# Side-chain changes in a nanobody designed against a Leucobacter insecticola toxin

The target was a toxin from Leucobacter insecticola, or possibly one domain of it: MSPELHPSARKHYRRDRLDDEAVRYAATHIFNSRPLDDEDDPRRWLMVGSDPAGRLLELVMLIFDDGYEIIIHAMKARPQFIEEL

The starting nanobody, numbered sequentially along its chain, was: QVQLQESGGGLVQPGGSLRLSCAASGFKSRTYLMGWFRQAPGKEREFVAASFALRGFTNYADSVKGRFTISTDNAKNTVYLQMNSLNSGDTAVYYCAADRYFSRFARSASDFSYWGQGTQVTVSS

Predicted complex (target, then binder):
């Protein structure tokens, strides 16, 4: 079901006590989304979602025109991003 | 580059239905926050409905819940507002709106950067 996970999305797993299940869940429970910039048609999107334990996670996703989605970054959301909700 | 064009407005009797369309160009509507607002003469622009199709999110003003349905056709890059059980309080110019930034709490006109020109809906007996 969810977006695919690129290995780079796991780089903060130990620090933030994340796993694939939490990240995939957050990717389907998004509160906030905005493009990470690119002039014409950015394909990278910053998203904030919640994991099953209620933690807010910051995700970066590539979203392709054909509908393919892949998560390339995941970590616990920092306070400044939460304030943008 | 980003453009929105509404259609489907008109005159309808109380209890009737209309379906508004908003054709989007210059962006993929499924990754944008899409919304409908309305403005009656002498009043401020009022939130009606919003959707974020990428994640299946929809939200409605209390005054239209159960009567109006926002939906999308991603292949046609078009957003719809199905309006049922219309009454005189629904008479207004209806605007399609969009923004690159999604928040599930977005309900203000200031949350949307892009706007169509509006389509008139008139409910009269």
């Amino acid at each position: 079901m969810s977006p695919e996970l690129h290995p780079s999305a796991r780089k903060h797993y130990r620090r933030d006590r994340l796993d694939d299940e939490a990240v995939r869940y957050a990717a389907t429970h998004i509160f906030n989304s905005r493009p990470l910039d690119d002039e014409d048609d950015p394909r990278r999107w910053l998203m904030v979602g919640s994991d099953p334990a209620g933690r807010l996670l910051e995700l970066v996703m590539l979203i392709f025109d054909d509908g393919y989605e892949i998560i390339i970054h995941a970590m616990k959301a920092r306070p400044q991003f939460i304030e943008e909700l | 580059q980003v453009q929105l064009q509404e259609s489907g407005g008109g005159l309808v009797q109380p209890g009737g239905s209309l379906r508004l369309s908003c054709a989007a160009s210059g962006f993929k509507s499924r990754t944008y926050l899409m919304g409908w607002f309305r403005q009656a003469p002498g009043k401020e622009r009022e939130f009606v409905a919003a959707s974020f199709a990428l994640r299946g999110f929809t939200n409605y003003a209390d005054s239209v819940k159960g009567r109006f349905t926002i939906s999308t056709d991603n292949a046609k890059n078009t957003v719809y507002l199905q309006m049922n059980s219309l009454n005189s309080g629904d008479t207004a110019v209806y605007y399609c709106a969009a923004d690159r930034y999604f928040s599930r709490f977005a309900r203000s006109a200031s949350d949307f950067s892009y706007w169509g020109q509006g389509t008139q809906v008139t409910v009269s007996s």

All structures and binding effects described here are computational predictions, which only experiments could confirm.

## p.Phe102Leu/p.Phe105Tyr

The first candidate, p.Phe102Leu/p.Phe105Tyr, ranked far lower than the starting design and had no reliable binding pose. In the binder's CDR3, Phe102 had lain against target Ile30, Phe31, Asn32 and Ser33, forming a backbone hydrogen bond with Ser33. Binder Phe105 had made no consistent contact. Losing the ring at 102 was the likelier cause, although the pair could not separate the effects.

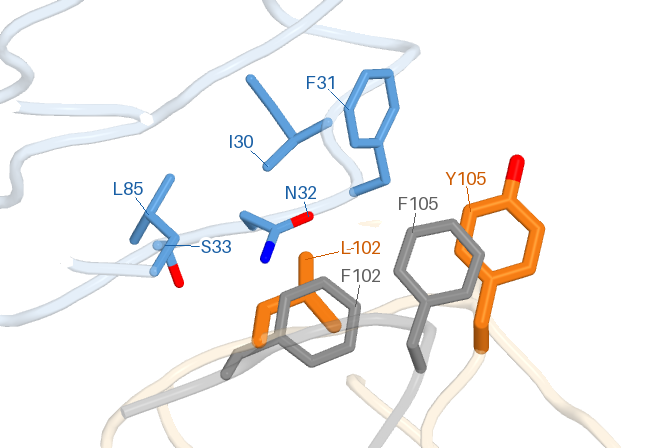
The p.Phe102Leu/p.Phe105Tyr changes near target Ile30 to Ser33, with old side chains in gray, new ones in orange and target residues in blue. Here and below, any dashes link polar atoms that lie close in one sampled model; the discussion ignores those that don't recur across predictions.

## p.Leu33Phe/p.Arg55Leu

With p.Leu33Phe/p.Arg55Leu, the design ranked higher and became the incumbent. In CDR2, binder Arg55 had touched target Ile30, hydrogen-bonded to the backbone of Ala27 and formed a salt bridge with Glu69. Leucine gave up the polar bonds and rested on target Ile30 and Met47, a greasy patch that plausibly suited it. Binder position 33 made no lasting contact with either side chain, but an indirect contribution remained possible.

Elsewhere, binder Leu54 gained contact with target Trp45, and binder Phe105 with target Phe31. Binder Tyr32 left target Trp45, and binder Phe102 left target Ile30.

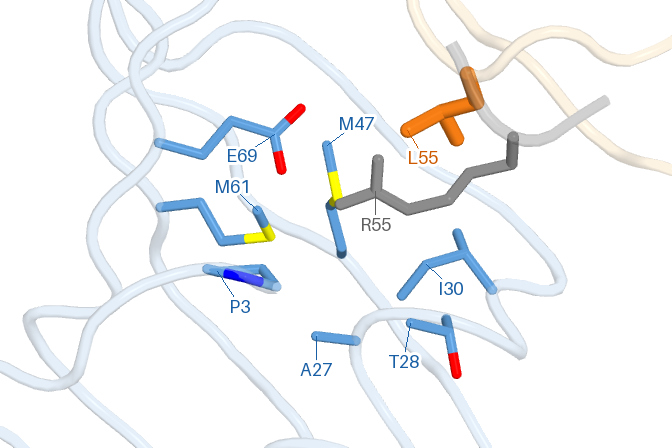
The p.Arg55Leu change among target Ala27, Ile30, Met47 and Glu69.

## p.Arg100Ile

The CDR3 change p.Arg100Ile ranked far lower than the incumbent. Binder Arg100 had leaned on target Pro35 and donated a hydrogen bond to the backbone of Asp37. Isoleucine's side chain cannot make that bond, which may have mattered in this background, but no dependable pose emerged to show what went wrong.

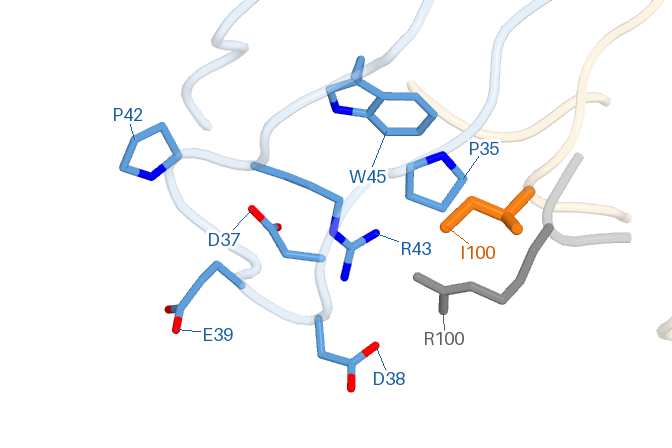
The p.Arg100Ile change near target Pro35, Asp37 and Trp45.

## p.Phe102Ile

A large drop in rank followed p.Phe102Ile, and the binder could not be placed with confidence. The incumbent's Phe102 lay against target Asn32 while its backbone paired with Ser33. Isoleucine kept the hydrophobic character and the backbone groups, so the result suggested that this stretch of target strand favored the size and flat shape of the ring.

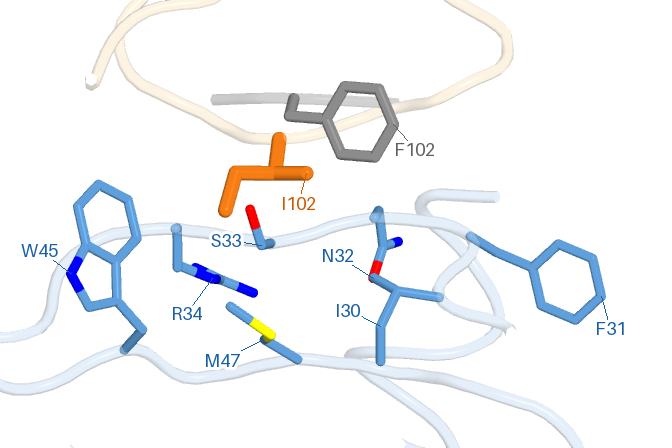
The p.Phe102Ile variant laid onto the incumbent's pose, beside target Phe31, Asn32 and Ser33.

## p.Arg100Glu

Reversing a charge with p.Arg100Glu sent the candidate far down the ranking, with no credible pose. Glutamate could not replace the hydrogen bond from binder Arg100 to the backbone of target Asp37, and it would have brought a negative charge toward target Asp37, Asp38 and Glu39. Repulsion was plausible but unproven, since neutral isoleucine had also fared badly in this background.

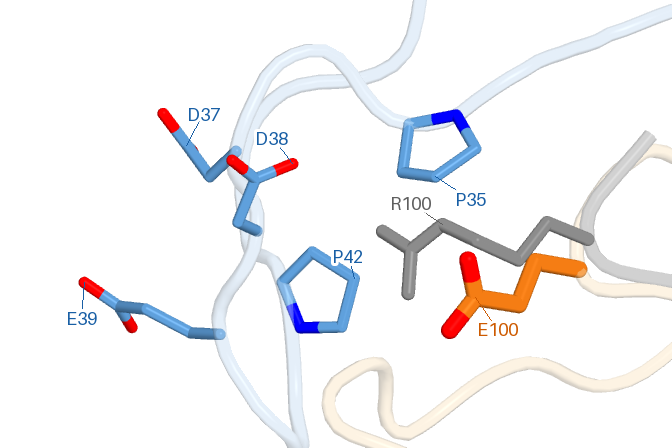
The p.Arg100Glu variant laid onto the incumbent's pose, near target Pro35, Asp37, Asp38 and Glu39.

## p.Phe102Tyr/p.Phe105Tyr

The candidate p.Phe102Tyr/p.Phe105Tyr ranked far lower, and its pose was uncertain. Binder Phe102 had met target Asn32 and Ser33, while binder Phe105 had rested on target Phe31. Each tyrosine kept the ring and added a hydroxyl, which needs room and a polar partner when buried. Either addition could have been responsible.

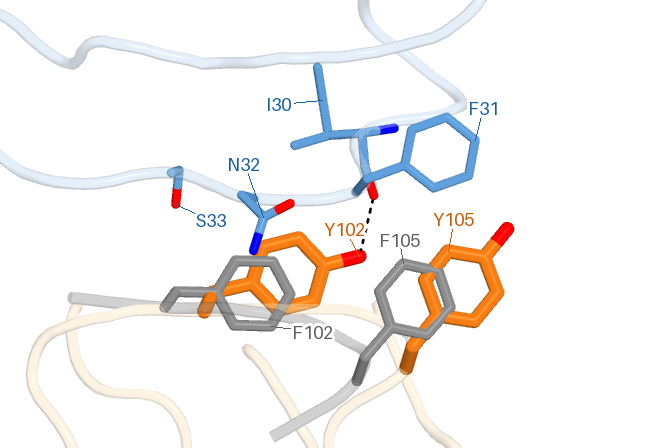
The p.Phe102Tyr/p.Phe105Tyr changes beside target Ile30, Phe31, Asn32 and Ser33.

## p.Leu54Ile/p.Phe102Tyr

Combining changes in CDR2 and CDR3, p.Leu54Ile/p.Phe102Tyr ranked far below the incumbent. Binder Ile54 touched target Trp45 and Ile63, as leucine had. Binder Tyr102 kept the contact with target Asn32 and the backbone bond to Ser33, extended its packing across Ile30, Phe31 and Ser33, and hydrogen-bonded to the backbone of Ile30. These richer contacts did not explain the fall.

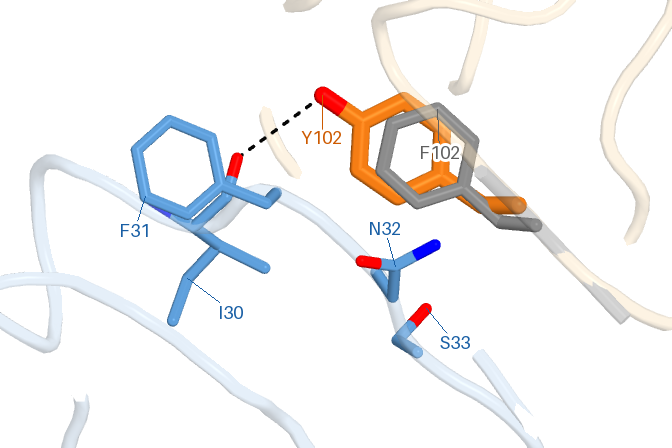
The p.Phe102Tyr change alongside target Ile30 to Ser33.

## p.Leu54Ile

On its own, p.Leu54Ile ranked far lower and yielded no trustworthy pose. Binder Leu54 had nestled against target Trp45 and Ile63. Isoleucine is equally large but branches closer to the backbone, which may have spoiled the fit or the shape of CDR2. This change could therefore have accounted for the previous result, leaving the effect of Tyr102 unresolved.

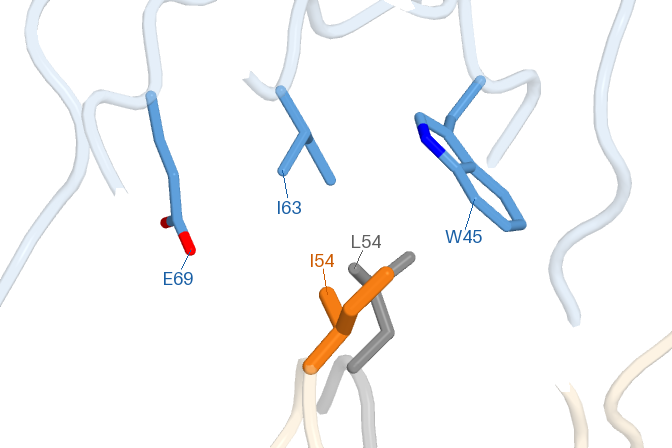
The p.Leu54Ile change near target Trp45, Ile63 and Glu69.

## p.Tyr101Lys/p.Phe105Val

The pair p.Tyr101Lys/p.Phe105Val ranked lower than the incumbent. Binder Lys101 lay along target Arg34 as tyrosine had, but the small Val105 lost phenylalanine's contact with target Phe31. Binder Ser103 gained a hydrogen bond to target Asn32. The missing ring-to-ring contact was a reasonable suspect, though the lysine might also have contributed.

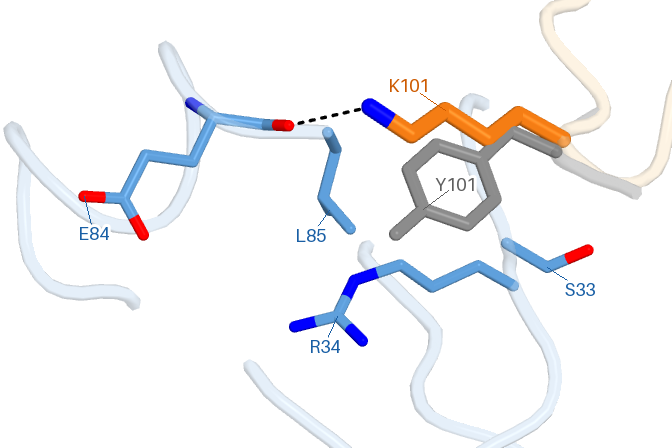
The p.Tyr101Lys change near target Ser33, Arg34, Glu84 and Leu85.

## p.Phe102Ser

Rank fell steeply with p.Phe102Ser, for which no convincing pose was found. Serine could in principle still pair its backbone with target Ser33, but it offered little surface to replace the ring against target Asn32. The backbone bond apparently needed support from the side chain.

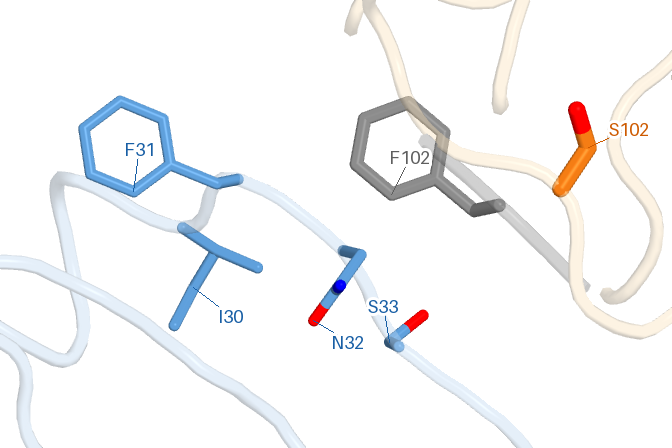
The p.Phe102Ser variant laid onto the incumbent's pose, next to target Ile30 to Ser33.

## p.Thr31Asp

In CDR1, p.Thr31Asp ranked higher and was carried forward in the new incumbent. Binder Thr31 had rested on target Trp45. Aspartate preserved that contact and added a salt bridge with target Arg43, a pairing of opposite charges that probably helped. Binder Lys28 also gained a salt bridge with target Asp65, while binder Arg100 lost its hydrogen bond to the backbone of target Asp37.

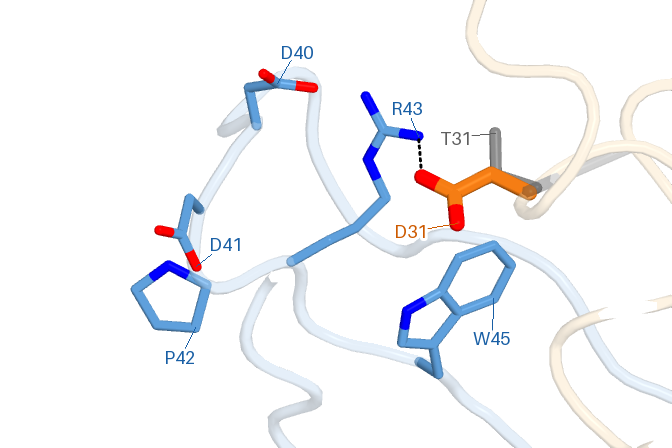
The p.Thr31Asp change beside target Arg43 and Trp45.

## p.Phe102Thr/p.Arg104Asp

The candidate p.Phe102Thr/p.Arg104Asp ranked far lower and lacked a reliable pose. Binder Arg104 had lain on target Phe31, paired with its backbone and hydrogen-bonded to the backbone of target Ile30. Aspartate is too short to offer similar packing, and its side chain cannot normally donate a hydrogen bond. However, removing the binder's Phe102 ring from target Asn32 might have been sufficient by itself.

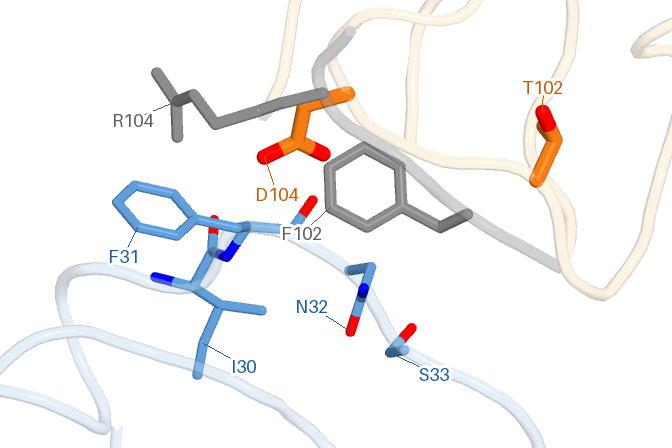
The p.Phe102Thr/p.Arg104Asp variant laid onto the incumbent's pose, along target Ile30 to Ser33.

## p.Tyr101Arg

With p.Tyr101Arg the rank was essentially unchanged, and the incumbent stayed. Binder Tyr101 had touched target Arg34 and Pro35. Arginine kept only the Arg34 contact and brought like charges close together, while binder Arg30 gained a hydrogen bond to the backbone of target Phe64. Position 101 thus seemed to tolerate a long, positive side chain, perhaps because water screened the charges.

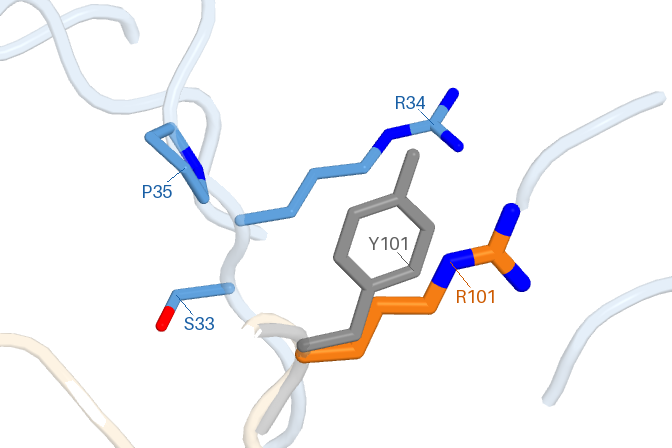
The p.Tyr101Arg change next to target Ser33, Arg34 and Pro35.

## p.Arg100Lys

The conservative p.Arg100Lys ranked about level with the incumbent and was not retained. In this background, binder Arg100 formed a salt bridge with target Asp38, whereas lysine lay against target Pro35. The even trade suggested that the salt bridge was dispensable and that nonpolar contact could stand in for it.

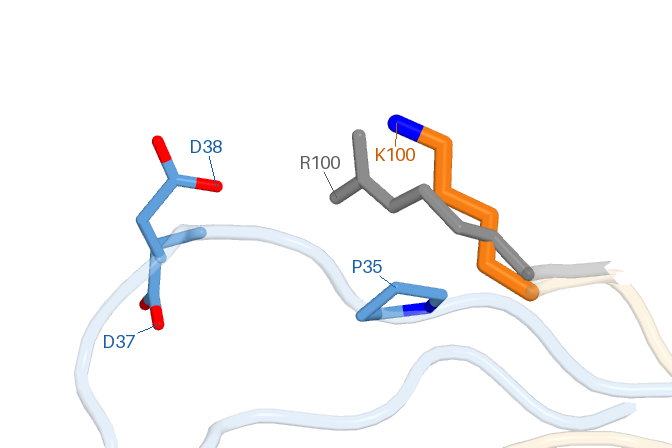
The p.Arg100Lys change near target Pro35, Asp37 and Asp38.

## p.Phe102Thr/p.Arg104Val

Far below the incumbent came p.Phe102Thr/p.Arg104Val, whose pose could not be settled. Threonine removed the binder's ring from target Asn32, and valine replaced the long arginine that had engaged target Ile30 and Phe31. Because both candidates altered at 104 also carried Thr102, neither established how much binder Arg104 mattered.

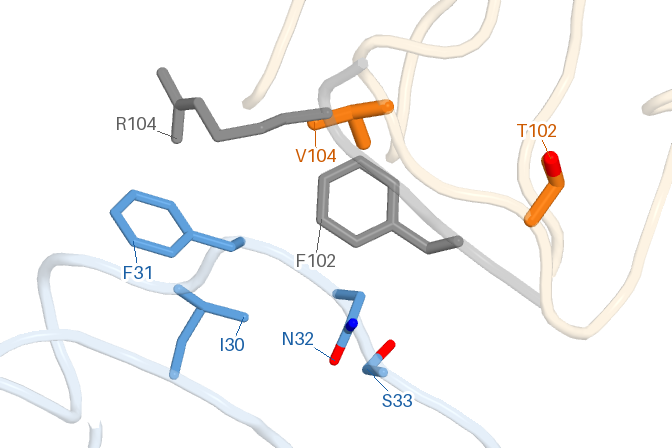
The p.Phe102Thr/p.Arg104Val variant laid onto the incumbent's pose, by target Ile30 to Ser33.

## p.Asp31Asn

Exchanging an acid for its amide, p.Asp31Asn ranked far lower and left the pose in doubt. Asparagine resembles binder Asp31 in shape but lacks the charge for a salt bridge with target Arg43, which supported a role for that pairing. The size of the drop was not fully explained, since neutral threonine had earlier sat against target Trp45 without such a bridge.

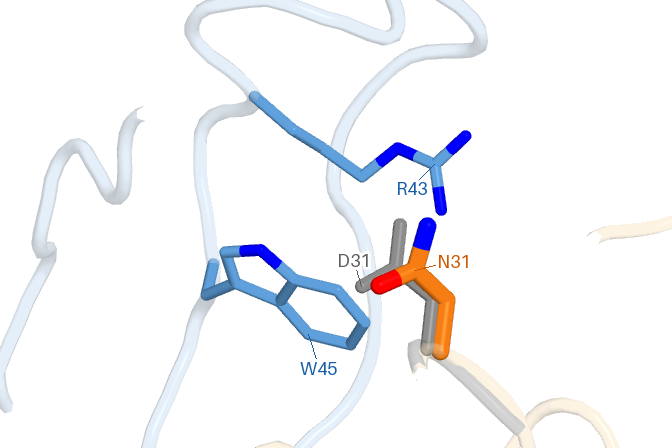
The p.Asp31Asn change beside target Arg43 and Trp45.

## p.Phe102Gly

Removing a side chain altogether, p.Phe102Gly ranked far lower, with no dependable placement on the target. Glycine left nothing to cover target Asn32, and its flexibility may also have loosened the binder backbone that paired with target Ser33.

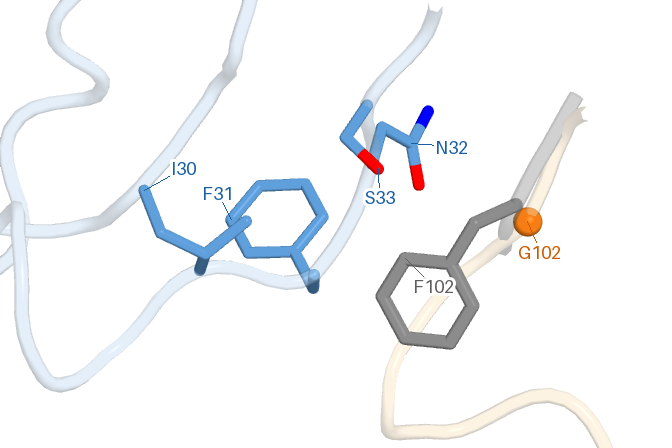
The p.Phe102Gly change alongside target Ile30 to Ser33.

## p.Phe102Leu

Tested alone, p.Phe102Leu ranked far lower and produced no credible pose. Leucine is a large hydrophobic residue, yet it apparently could not reproduce the flat face that binder Phe102 presented to target Asn32. In this background, the change was damaging without the Tyr105 that had accompanied it in the first candidate.

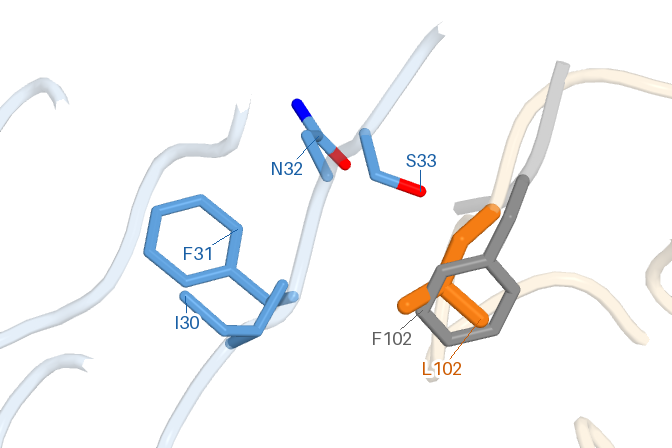
The p.Phe102Leu change near target Phe31, Asn32 and Ser33.

## p.Arg100Ile

Made in the incumbent carrying Asp31, p.Arg100Ile ranked higher and was kept. Binder position 100 exchanged its salt bridge with target Asp38 for packing against target Pro35 and Trp45, whose rings suit a nonpolar side chain. Binder Lys28 gained contact with target Asp65 and a hydrogen bond to the backbone of Asp40, and binder Arg30 bonded to the backbone of target Phe64.

The same change had ranked far lower when the binder differed only by having Thr31. One reading was that Asp31 secured CDR1 and made the arginine expendable, its bond to target Asp37 having already gone.

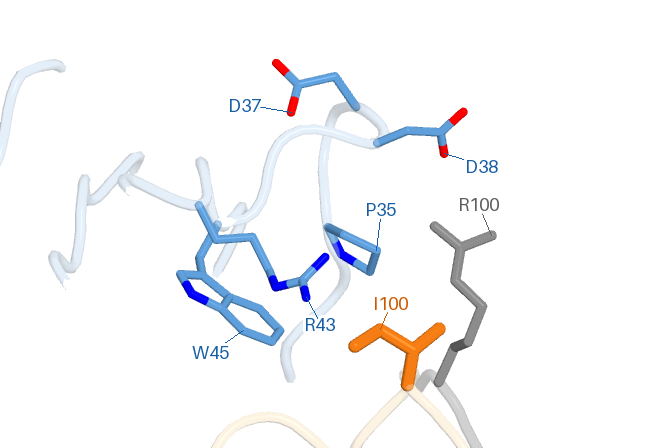
The p.Arg100Ile change among target Pro35, Asp38, Arg43 and Trp45.

## The final design

The best design carried p.Thr31Asp/p.Leu33Phe/p.Arg55Leu/p.Arg100Ile. It ranked far higher than the starting nanobody, and its interface was predicted with confidence.

Its sequence was: QVQLQESGGGLVQPGGSLRLSCAASGFKSRDYFMGWFRQAPGKEREFVAASFALLGFTNYADSVKGRFTISTDNAKNTVYLQMNSLNSGDTAVYYCAADIYFSRFARSASDFSYWGQGTQVTVSS

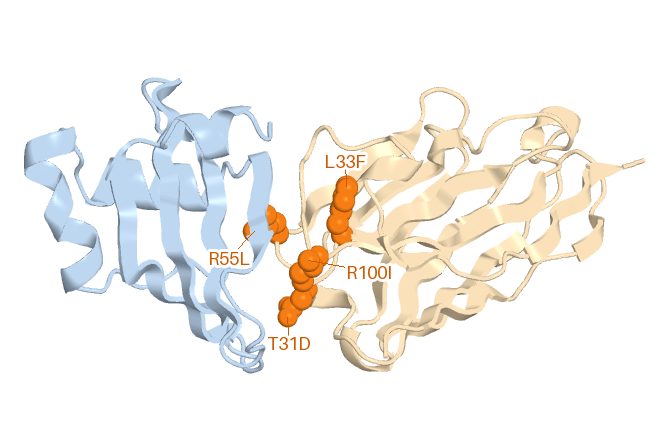
The whole final complex, with the target in pale blue, the binder in pale orange and side chains that differ from the start as orange spheres.

## What the target wants from a binder

The predictions favored a CDR3 paired with the target's strand, with binder Phe102 bonding to the backbone of target Ser33 and binder Arg104 to that of target Phe31. Position 102 called for phenylalanine: leucine, isoleucine, serine and glycine each ranked far lower alone, as did threonine and tyrosine in combinations. Binder Arg104 and Phe105 both packed against target Phe31, though neither was changed in isolation.

The target's nonpolar surface favored closely fitted hydrophobic side chains. Binder Phe52 and Leu54 met target Trp45, with Leu54 also reaching Ile63. Binder Leu55, which arrived together with Phe33, covered target Ile30 and Met47. Isoleucine at binder position 100 suited target Pro35 and Trp45, but was favored only once Asp31 was present.

In CDR1, the predictions favored complementary charges: binder Asp31 faced target Arg43, binder Lys28 paired with target Asp40 and Asp65, and binder Arg30 with target Asp65. Binder position 101 accepted either tyrosine or arginine beside target Arg34. The choices most clearly disfavored were a nonaromatic residue at binder position 102, isoleucine at 54, asparagine at 31 and, in the one background tested, glutamate at 100.